Target: UPF0102 protein HPY66_0231 from Bacillota, possibly a single domain of it: MASKKEIGDIGERAARSYIEGIGYNILDVNYRSKYGEIDIVAYDGTTLAFIEVKSRRSTRYGTPGEAVDWNKQKRMIKTAMAYLSQNRTFYSQLRFDVVEVIIKEKEIKQVRLIKDAFQSVGRF

Starting nanobody, numbered sequentially along the chain: QVQLVESGGGLVQAGGSLRLSCAASGFKGPIFAMAWYRQAPGKEREWVAAIPLDTDETKYADSVKGRFTISRDNAKNTVYLQMNSLKPEDTAVYYCYVLSNGNYWGQGTQVTVSA

Backbone model:
Amino acid sequence: MASKKEIGDIGERAARSYIEGIGYNILDVNYRSKYGEIDIVAYDGTTLAFIEVKSRRSTRYGTPGEAVDWNKQKRMIKTAMAYLSQNRTFYSQLRFDVVEVIIKEKEIKQVRLIKDAFQSVGRF
Amino acid sequence: QVQLVESGGGLVQAGGSLRLSCAASGFKGPIFAMAWYRQAPGKEREWVAAIPLDTDETKYADSVKGRFTISRDNAKNTVYLQMNSLKPEDTAVYYCYVLSNGNYWGQGTQVTVSA
Repeated sequence: MASKKEIGDIGERAARSYIEGIGYNILDVNYRSKYGEIDIVAYDGTTLAFIEVKSRRSTRYGTPGEAVDWNKQKRMIKTAMAYLSQNRTFYSQLRFDVVEVIIKEKEIKQVRLIKDAFQSVGRF
Repeated sequence: QVQLVESGGGLVQAGGSLRLSCAASGFKGPIFAMAWYRQAPGKEREWVAAIPLDTDETKYADSVKGRFTISRDNAKNTVYLQMNSLKPEDTAVYYCYVLSNGNYWGQGTQVTVSA
């Protein structure tokens, strides 16, 4: 049975391969600030996407509310703002995405991209 | 064993059309996405078009939008690239890519567009 860390590592590699394979241009991985972490920073065309990878064993799907912790969402937004203050990136829009990866026996069962997963008014 | 077999490349005059095919076989697990990349001499491989298998939402590089169409046949695990209005700058080796429990690449098929 794969450890929690192994599942996380497999999921992050799969998510990176998936978004690159569908045309995202990755700028950074595992970006950290004093506020938190962002798993992937990437362009989807001219949109700058900040991406969280969620790796799970279960085939049971959670609702968007179950998948999103409001405190984690706030930390991710602050971390994204820190990224922007430290980097001169050009974009038409900012977006927060989630890549969900279902893993069983160290094998990827499903990869799902959820664009604009932070539907609240985190935009300024 | 996994096999990706590309076909359909060749020499064509500018403004012409070609259709690439990639037949995928031997995968034990699910396929998550299929895509085409290309590599011109002396340049890095670049992404051209993709079709994720969960949404079927096709995506294209800006340089090929409106000219190229990616499609697939689920019954045969085959991905296609219809290339219309070809330009000399489209000259490259075109590679089929499949994401599954790993990254899989075809051998490449040469496309040459003469002026």

All structures and outcomes here were computed, and none has been tested by experiment.

## Asp54→Arg, Asn103→Ser

In the starting binder, Asp54 in CDR2 hydrogen-bonded to the target's Tyr18, and Asn103 in CDR3 to its Ser17. According to the prediction, the variant replacing both bound far worse than the start, which remained the running best. No reliable pose emerged. Arginine is longer than aspartate and cannot accept Tyr18's hydrogen bond, which may have mattered.

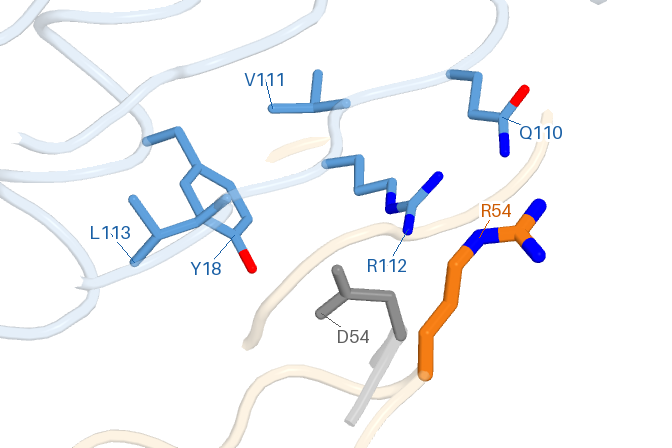
Asp54→Arg near target Tyr18 and Val111, with the old side chain gray, the new one orange and target residues blue. Throughout, dashed lines are the polar contacts of just the one model drawn; a bond that most other predictions lack is treated as absent in the text.

## Pro30→Leu, Phe32→Ile, Tyr97→Lys

Phe32 in CDR1 lay against target Tyr18 and the stretch from Ile108 to Val111. Pro30 grazed target Ile108 and Lys109, and Tyr97 in CDR3 grazed target Ser17 and Gly21. These replacements were likely a large setback and were dropped. The model could not place the binder with confidence, leaving the cause unresolved.

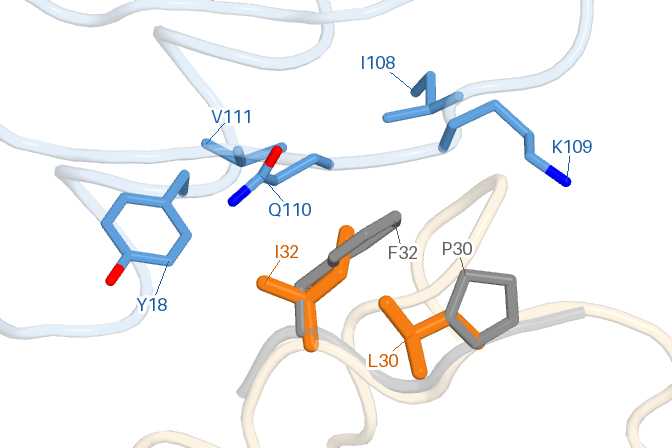
Phe32→Ile and Pro30→Leu, laid onto the earlier pose, near target Tyr18 and Ile108 to Val111.

## Asp56→Gly, Leu99→Ala

Asp56 in CDR2 had no steady contact, while Leu99 in CDR3 packed against target Ser17 and Tyr18. This pair greatly helped predicted binding and became the running best.

Gly56 also stayed clear, and Ala99 touched only Ser17. The binder's Ala33 now reached Tyr18, and its Tyr97 rested on target Gly21 and hydrogen-bonded to Ser17's backbone, although binder Lys59 lost its salt bridge to target Asp44. The smaller residue at 99 probably let the helix settle closer, though Gly56 may have contributed.

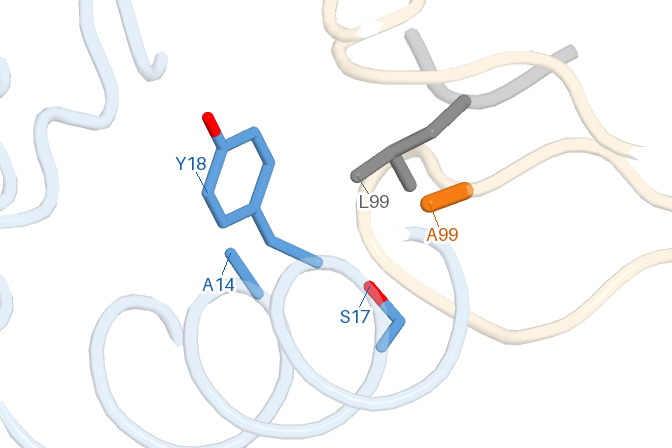
Leu99→Ala beside target Ala14, Ser17 and Tyr18.

## Phe32→Thr, Asp54→Gly, Gly102→Pro

Phe32 packed against target Tyr18, Ile108 and Val111, Asp54 bonded to Tyr18, and Gly102 in CDR3 brushed target Arg13 and Ser17. The variant was predicted to bind far worse than the running best and was discarded. The pose shifted, Thr32 lost Ile108, and neither Gly54 nor Pro102 held a contact. Less hydrophobic cover, a missing hydrogen bond and a stiffer loop were all plausible causes.

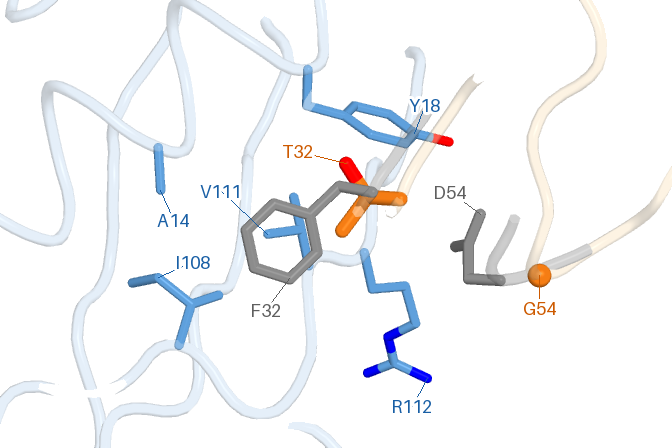
Phe32→Thr and Asp54→Gly near target Tyr18, Ile108 and Val111.

## Pro30→Val, Asn101→Ser, Gly102→Asp

Pro30 lightly touched target Ile108, Asn101 made a backbone hydrogen bond to target Arg13, and Gly102 brushed Arg13 and Ser17. The set was likely an improvement, and all three were carried forward.

Asp102 formed a salt bridge with Arg13, while Val30 and Ser101 made only light contacts. Binder Phe32 regained target Lys109, but several hydrogen bonds disappeared, including that from binder Asp54 to target Tyr18. The charge pairing may have helped, though it was not tested alone.

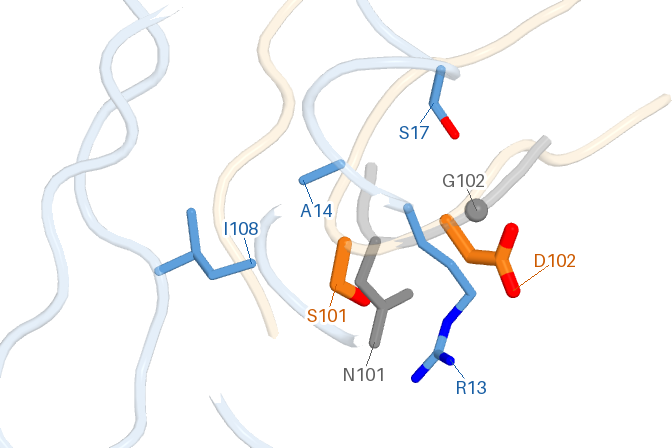
Asn101→Ser and Gly102→Asp near target Arg13, Ala14 and Ser17.

## Gly29→Gln, Phe32→Leu, Asn103→Ala

Gly29 in CDR1 had no steady contact, Phe32 spanned target Tyr18 and Ile108 to Val111, and Asn103 packed against target Ser17 with a backbone hydrogen bond. These replacements helped modelled binding and gave the new running best.

Gln29 hydrogen-bonded to Ile108's backbone, Leu32 kept Tyr18 and Val111, and Ala103 only skimmed Ser17. In the binder, Val30 now packed against Ile108, Asp54 recovered its bond to Tyr18, and Ser100 its backbone bond to Ser17. Leucine may have filled the hydrophobic patch while leaving its neighbours room to approach.

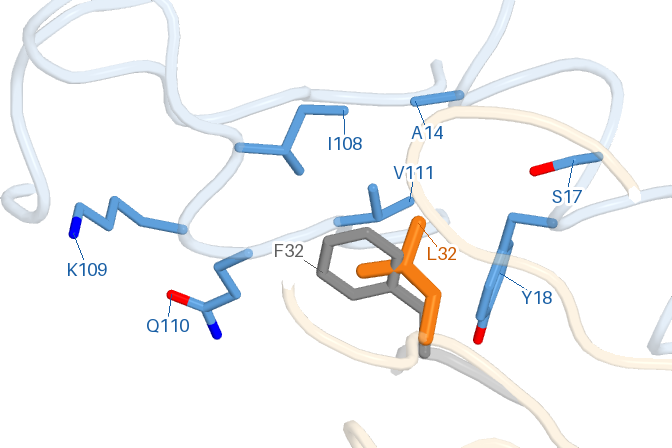
Phe32→Leu among target Tyr18, Ile108 and Val111.

## Gln29→His, Ala33→Leu

Gln29 bonded to the backbone of target Ile108, and Ala33 in CDR1 sat against target Tyr18. By the prediction, this variant bound worse than the running best, and it was dropped. His29 lost the bond. Leu33 spread onto target Gly21 and Ile22, while binder Ala35 and Pro52 lost their packing on that helix, suggesting that the extra bulk wedged them away.

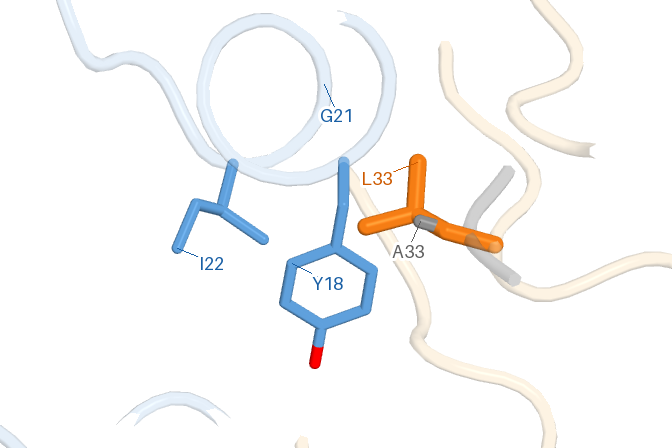
Ala33→Leu against target Tyr18, Gly21 and Ile22.

## Gln29→Asp, Asp102→Thr

Gln29 held the backbone of target Ile108, while Asp102 by now only brushed target Arg13 and Ser17. The pair was likely a wash, so the running best stood. Asp29 kept the hydrogen bond, Thr102 was equally peripheral, and binder Ser101 gained a backbone bond with target Ala14. The charge at 102 appeared dispensable here.

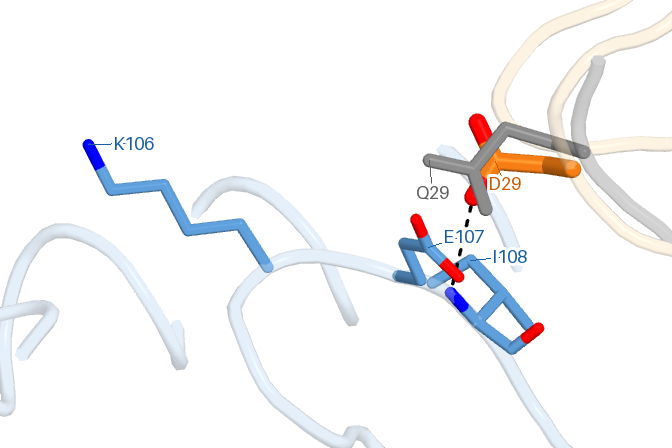
Gln29→Asp beside target Lys106, Glu107 and Ile108.

## Gln29→Phe, Leu32→Trp, Ser100→His

Gln29 bonded to target Ile108, Leu32 packed against target Tyr18 and Val111, and Ser100 in CDR3 made a backbone bond to target Ser17. Introducing three aromatic rings badly hurt predicted binding, and none was kept.

Phe29 traded its bond for packing on target Glu107, Trp32 extended along Ile108 to Val111, and His100 retained the backbone bond. Binder Val30 lost Ile108 and Tyr97 lost target Glu20, so the larger rings may have crowded out their neighbours.

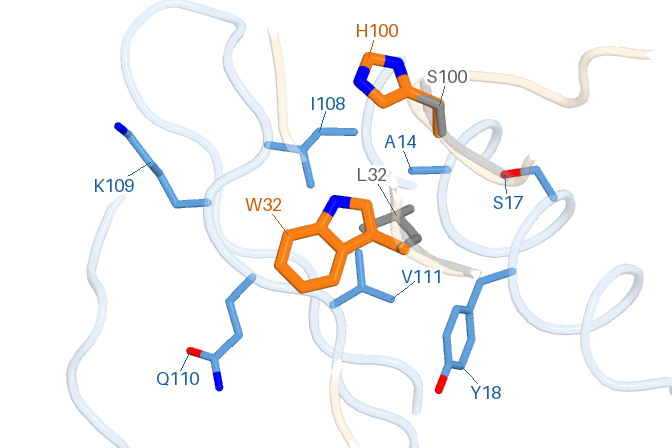
Leu32→Trp and Ser100→His near target Ser17, Tyr18 and Ile108 to Val111.

## Gln29→Asp, Ala99→Val

Gln29 bonded to target Ile108, and Ala99 rested on target Ser17. The prediction put this variant far below the running best, which stayed in place.

Val99 reached target Tyr18, while binder Ala35, Tyr97 and Ser100 each lost a contact with the helix. Asp29 now lay against the like-charged target Glu107. Because Asp29 had been tolerated earlier, valine was the likelier cause, perhaps by propping the binder off the helix.

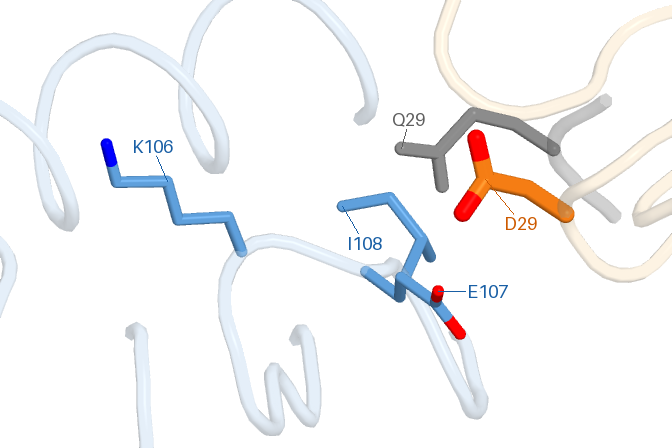
Gln29→Asp near target Lys106, Glu107 and Ile108.

## Ser101→Glu, Asp102→Gln

Ser101 skimmed target Arg13, Ala14 and Ile108, and Asp102 skimmed Arg13 and Ser17. These replacements likely made no difference and were not adopted. The contacts stayed just as faint, and Glu101 formed no salt bridge with Arg13, consistent with a tolerant edge of the interface.

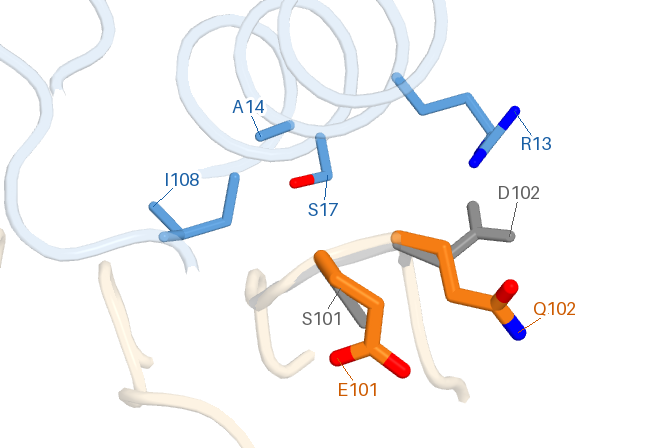
Ser101→Glu and Asp102→Gln near target Arg13, Ala14 and Ser17.

## Leu32→Phe, Asp102→Ser

Leu32 lay on target Tyr18 and Val111, and Asp102 was in faint contact with target Arg13 and Ser17. The pair hurt computed binding and was set aside.

Phe32 added target Ile108 and Gln110, and Ser102 packed against Arg13. However, binder Val30 lost Ile108, Pro52 lost target Ile22, and Asp54 lost its bond to Tyr18. Since 102 had accepted other polar residues, the ring was the more probable cause.

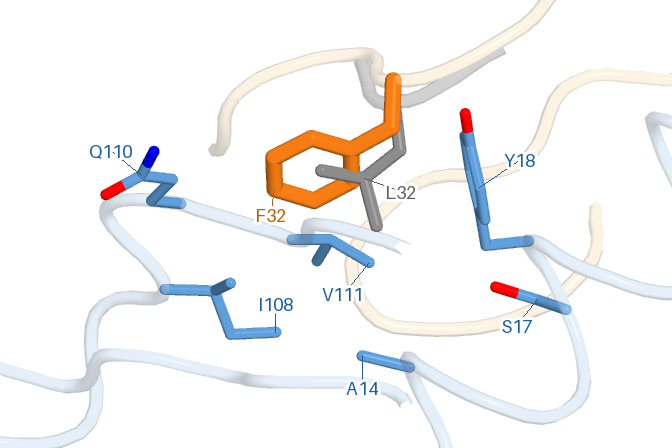
Leu32→Phe among target Tyr18, Ile108, Gln110 and Val111.

## Gln29→Gly, Ala99→Leu, Ala103→Pro

Gln29 bonded to target Ile108, Ala99 packed against target Ser17, and Ala103 grazed it. The variant was predicted to bind far worse than the running best and went no further.

Gly29 and Pro103 made no steady contact. Leu99 reached target Tyr18 and binder Lys59 regained its salt bridge to target Asp44, but binder Val30, Ala33 and Ala35 lost their packing. This partly reversed the changes seen with Leu99→Ala, again suggesting too little room at 99.

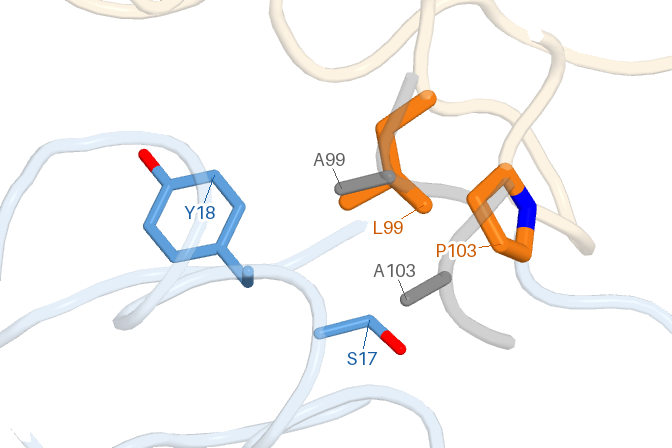
Ala99→Leu and Ala103→Pro beside target Ser17 and Tyr18.

## Val30→Thr, Ser101→Ala

Val30 packed against target Ile108, and Ser101 lightly touched target Arg13, Ala14 and Ile108. The change was likely neutral, and the running best was retained. Thr30 hydrogen-bonded to Ile108's backbone, apparently an even exchange for the packing, while Ala101 touched the same residues as serine.

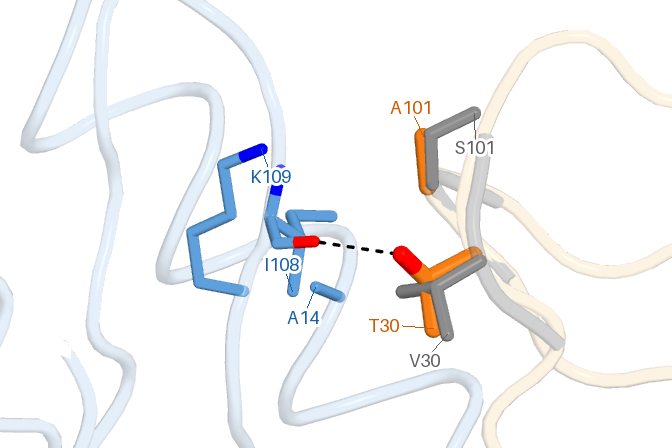
Ser101→Ala and Val30→Thr near target Ala14, Ile108 and Lys109.

## Ala35→Leu, Ser100→Trp, Asp102→Val

Ala35 in CDR1 sat on target Gly21, Ser100 made its backbone bond to target Ser17, and Asp102 brushed Arg13 and Ser17. This set sharply reduced predicted binding and was discarded. No dependable pose was found. Bulk at 35 or 100 may have blocked the close approach to the helix.

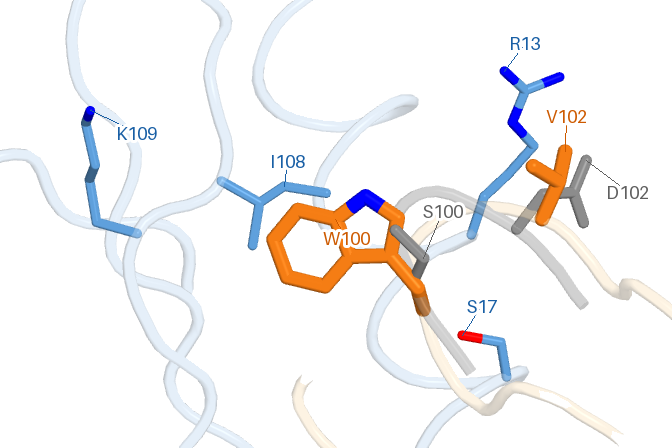
Ser100→Trp and Asp102→Val, laid onto the earlier pose, near target Arg13, Ser17 and Ile108.

## Ala35→Val, Pro52→Leu, Tyr97→Asn

Ala35 touched target Gly21, and Pro52 in CDR2 packed against target Tyr18 and Ile22. Tyr97 covered target Glu20 and Gly21 and bonded to Ser17's backbone. According to the prediction, the variant bound far worse than the running best, and it was dropped.

The binder moved to another site, with Leu52 on target Lys78 and Met81, Val35 grazing target Met81 and Leu94, and Asn97 unengaged. Altering three helix contacts together probably destroyed the original fit.

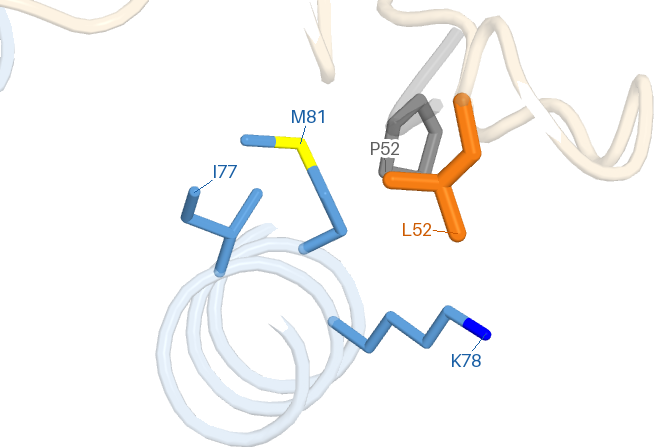
Pro52→Leu, with the old binder laid onto the new pose, near target Ile77, Lys78 and Met81.

## Tyr97→Ser, Ser100→Phe

Both old residues hydrogen-bonded with target Ser17, and Tyr97 also lay over target Glu20 and Gly21. The pair was likely a major setback and was not kept. The model gave no trustworthy pose. Serine lacks tyrosine's reach and flat face, and phenylalanine may have been too large at 100.

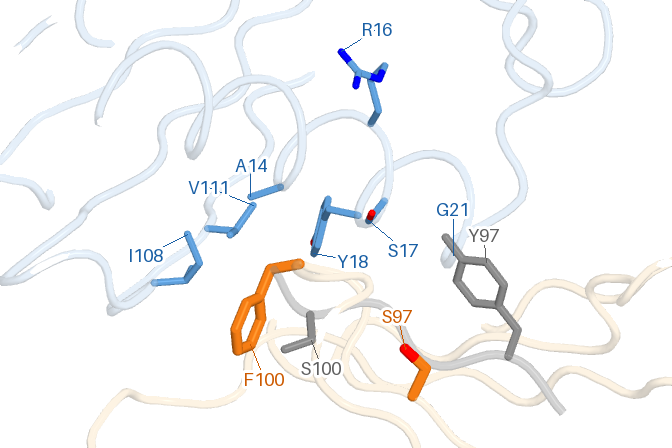
Ser100→Phe and Tyr97→Ser near target Ser17, Tyr18 and Gly21.

## Val30→Ala, Ala35→Ile, Asp102→Gly

Val30 packed against target Ile108, Ala35 against target Gly21, and Asp102 skimmed target Arg13 and Ser17. These replacements hurt predicted binding, leaving the running best unchanged.

Ala30 made a backbone bond with Ile108 and packed against target Lys109, and Gly102 made a backbone bond to Ser17. Ile35 stayed on Gly21, but binder Tyr97 lost target Glu20. Crowding at 35 was possible, though the contacts did not clearly explain the loss.

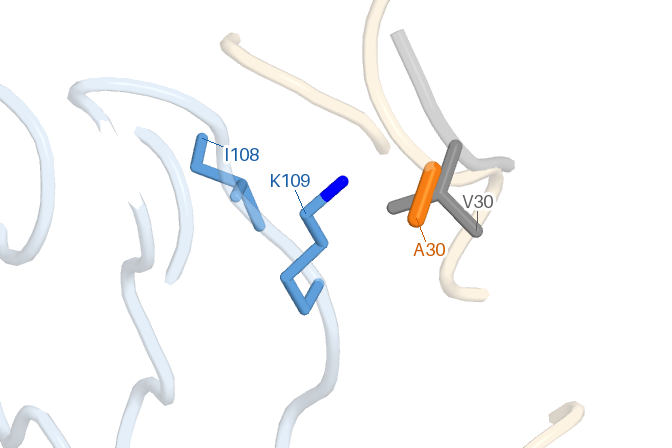
Val30→Ala beside target Ile108 and Lys109.

## The final design

The best design overall came from the sixth variant and was predicted to bind far better than the start, with a confidently modelled interface. It carried Gly29→Gln, Pro30→Val, Phe32→Leu, Asp56→Gly, Leu99→Ala, Asn101→Ser, Gly102→Asp and Asn103→Ala.

Final sequence: QVQLVESGGGLVQAGGSLRLSCAASGFKQVILAMAWYRQAPGKEREWVAAIPLDTGETKYADSVKGRFTISRDNAKNTVYLQMNSLKPEDTAVYYCYVASSDAYWGQGTQVTVSA

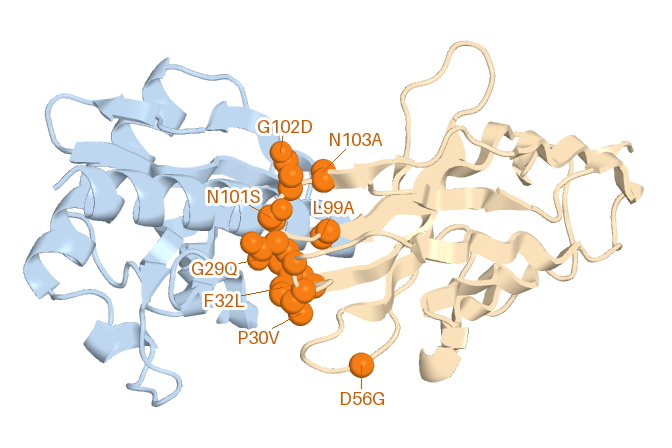
The whole final complex, with the target pale blue, the binder pale orange and side chains that differ from the start as orange spheres.

## What the target wants

The predictions favored a close fit to the target helix from Ser17 to Ile22, with small residues facing it: alanine at binder positions 33, 35 and 99, and serine at 100. Around these, binder Tyr97 covered target Glu20 and Gly21, Pro52 packed against Tyr18 and Ile22, and Asp54 hydrogen-bonded to Tyr18. The binder's framework residues Tyr37 and Trp47, never varied, bonded to the backbone of Glu20 and Gly21.

Toward the target strand, the predictions favored leucine at binder position 32, between target Tyr18 and Val111. They also favored a hydrogen-bonding residue such as glutamine at 29 and valine or threonine at 30, both engaging target Ile108. Binder positions 101 and 102 accepted several substitutes.

The predictions argued against bulk at 33, 35, 99 or 100, an aromatic ring at 32, and loss of Tyr97, although every replacement was tested alongside others. Larger side chains often gained contacts of their own while costing their neighbours theirs.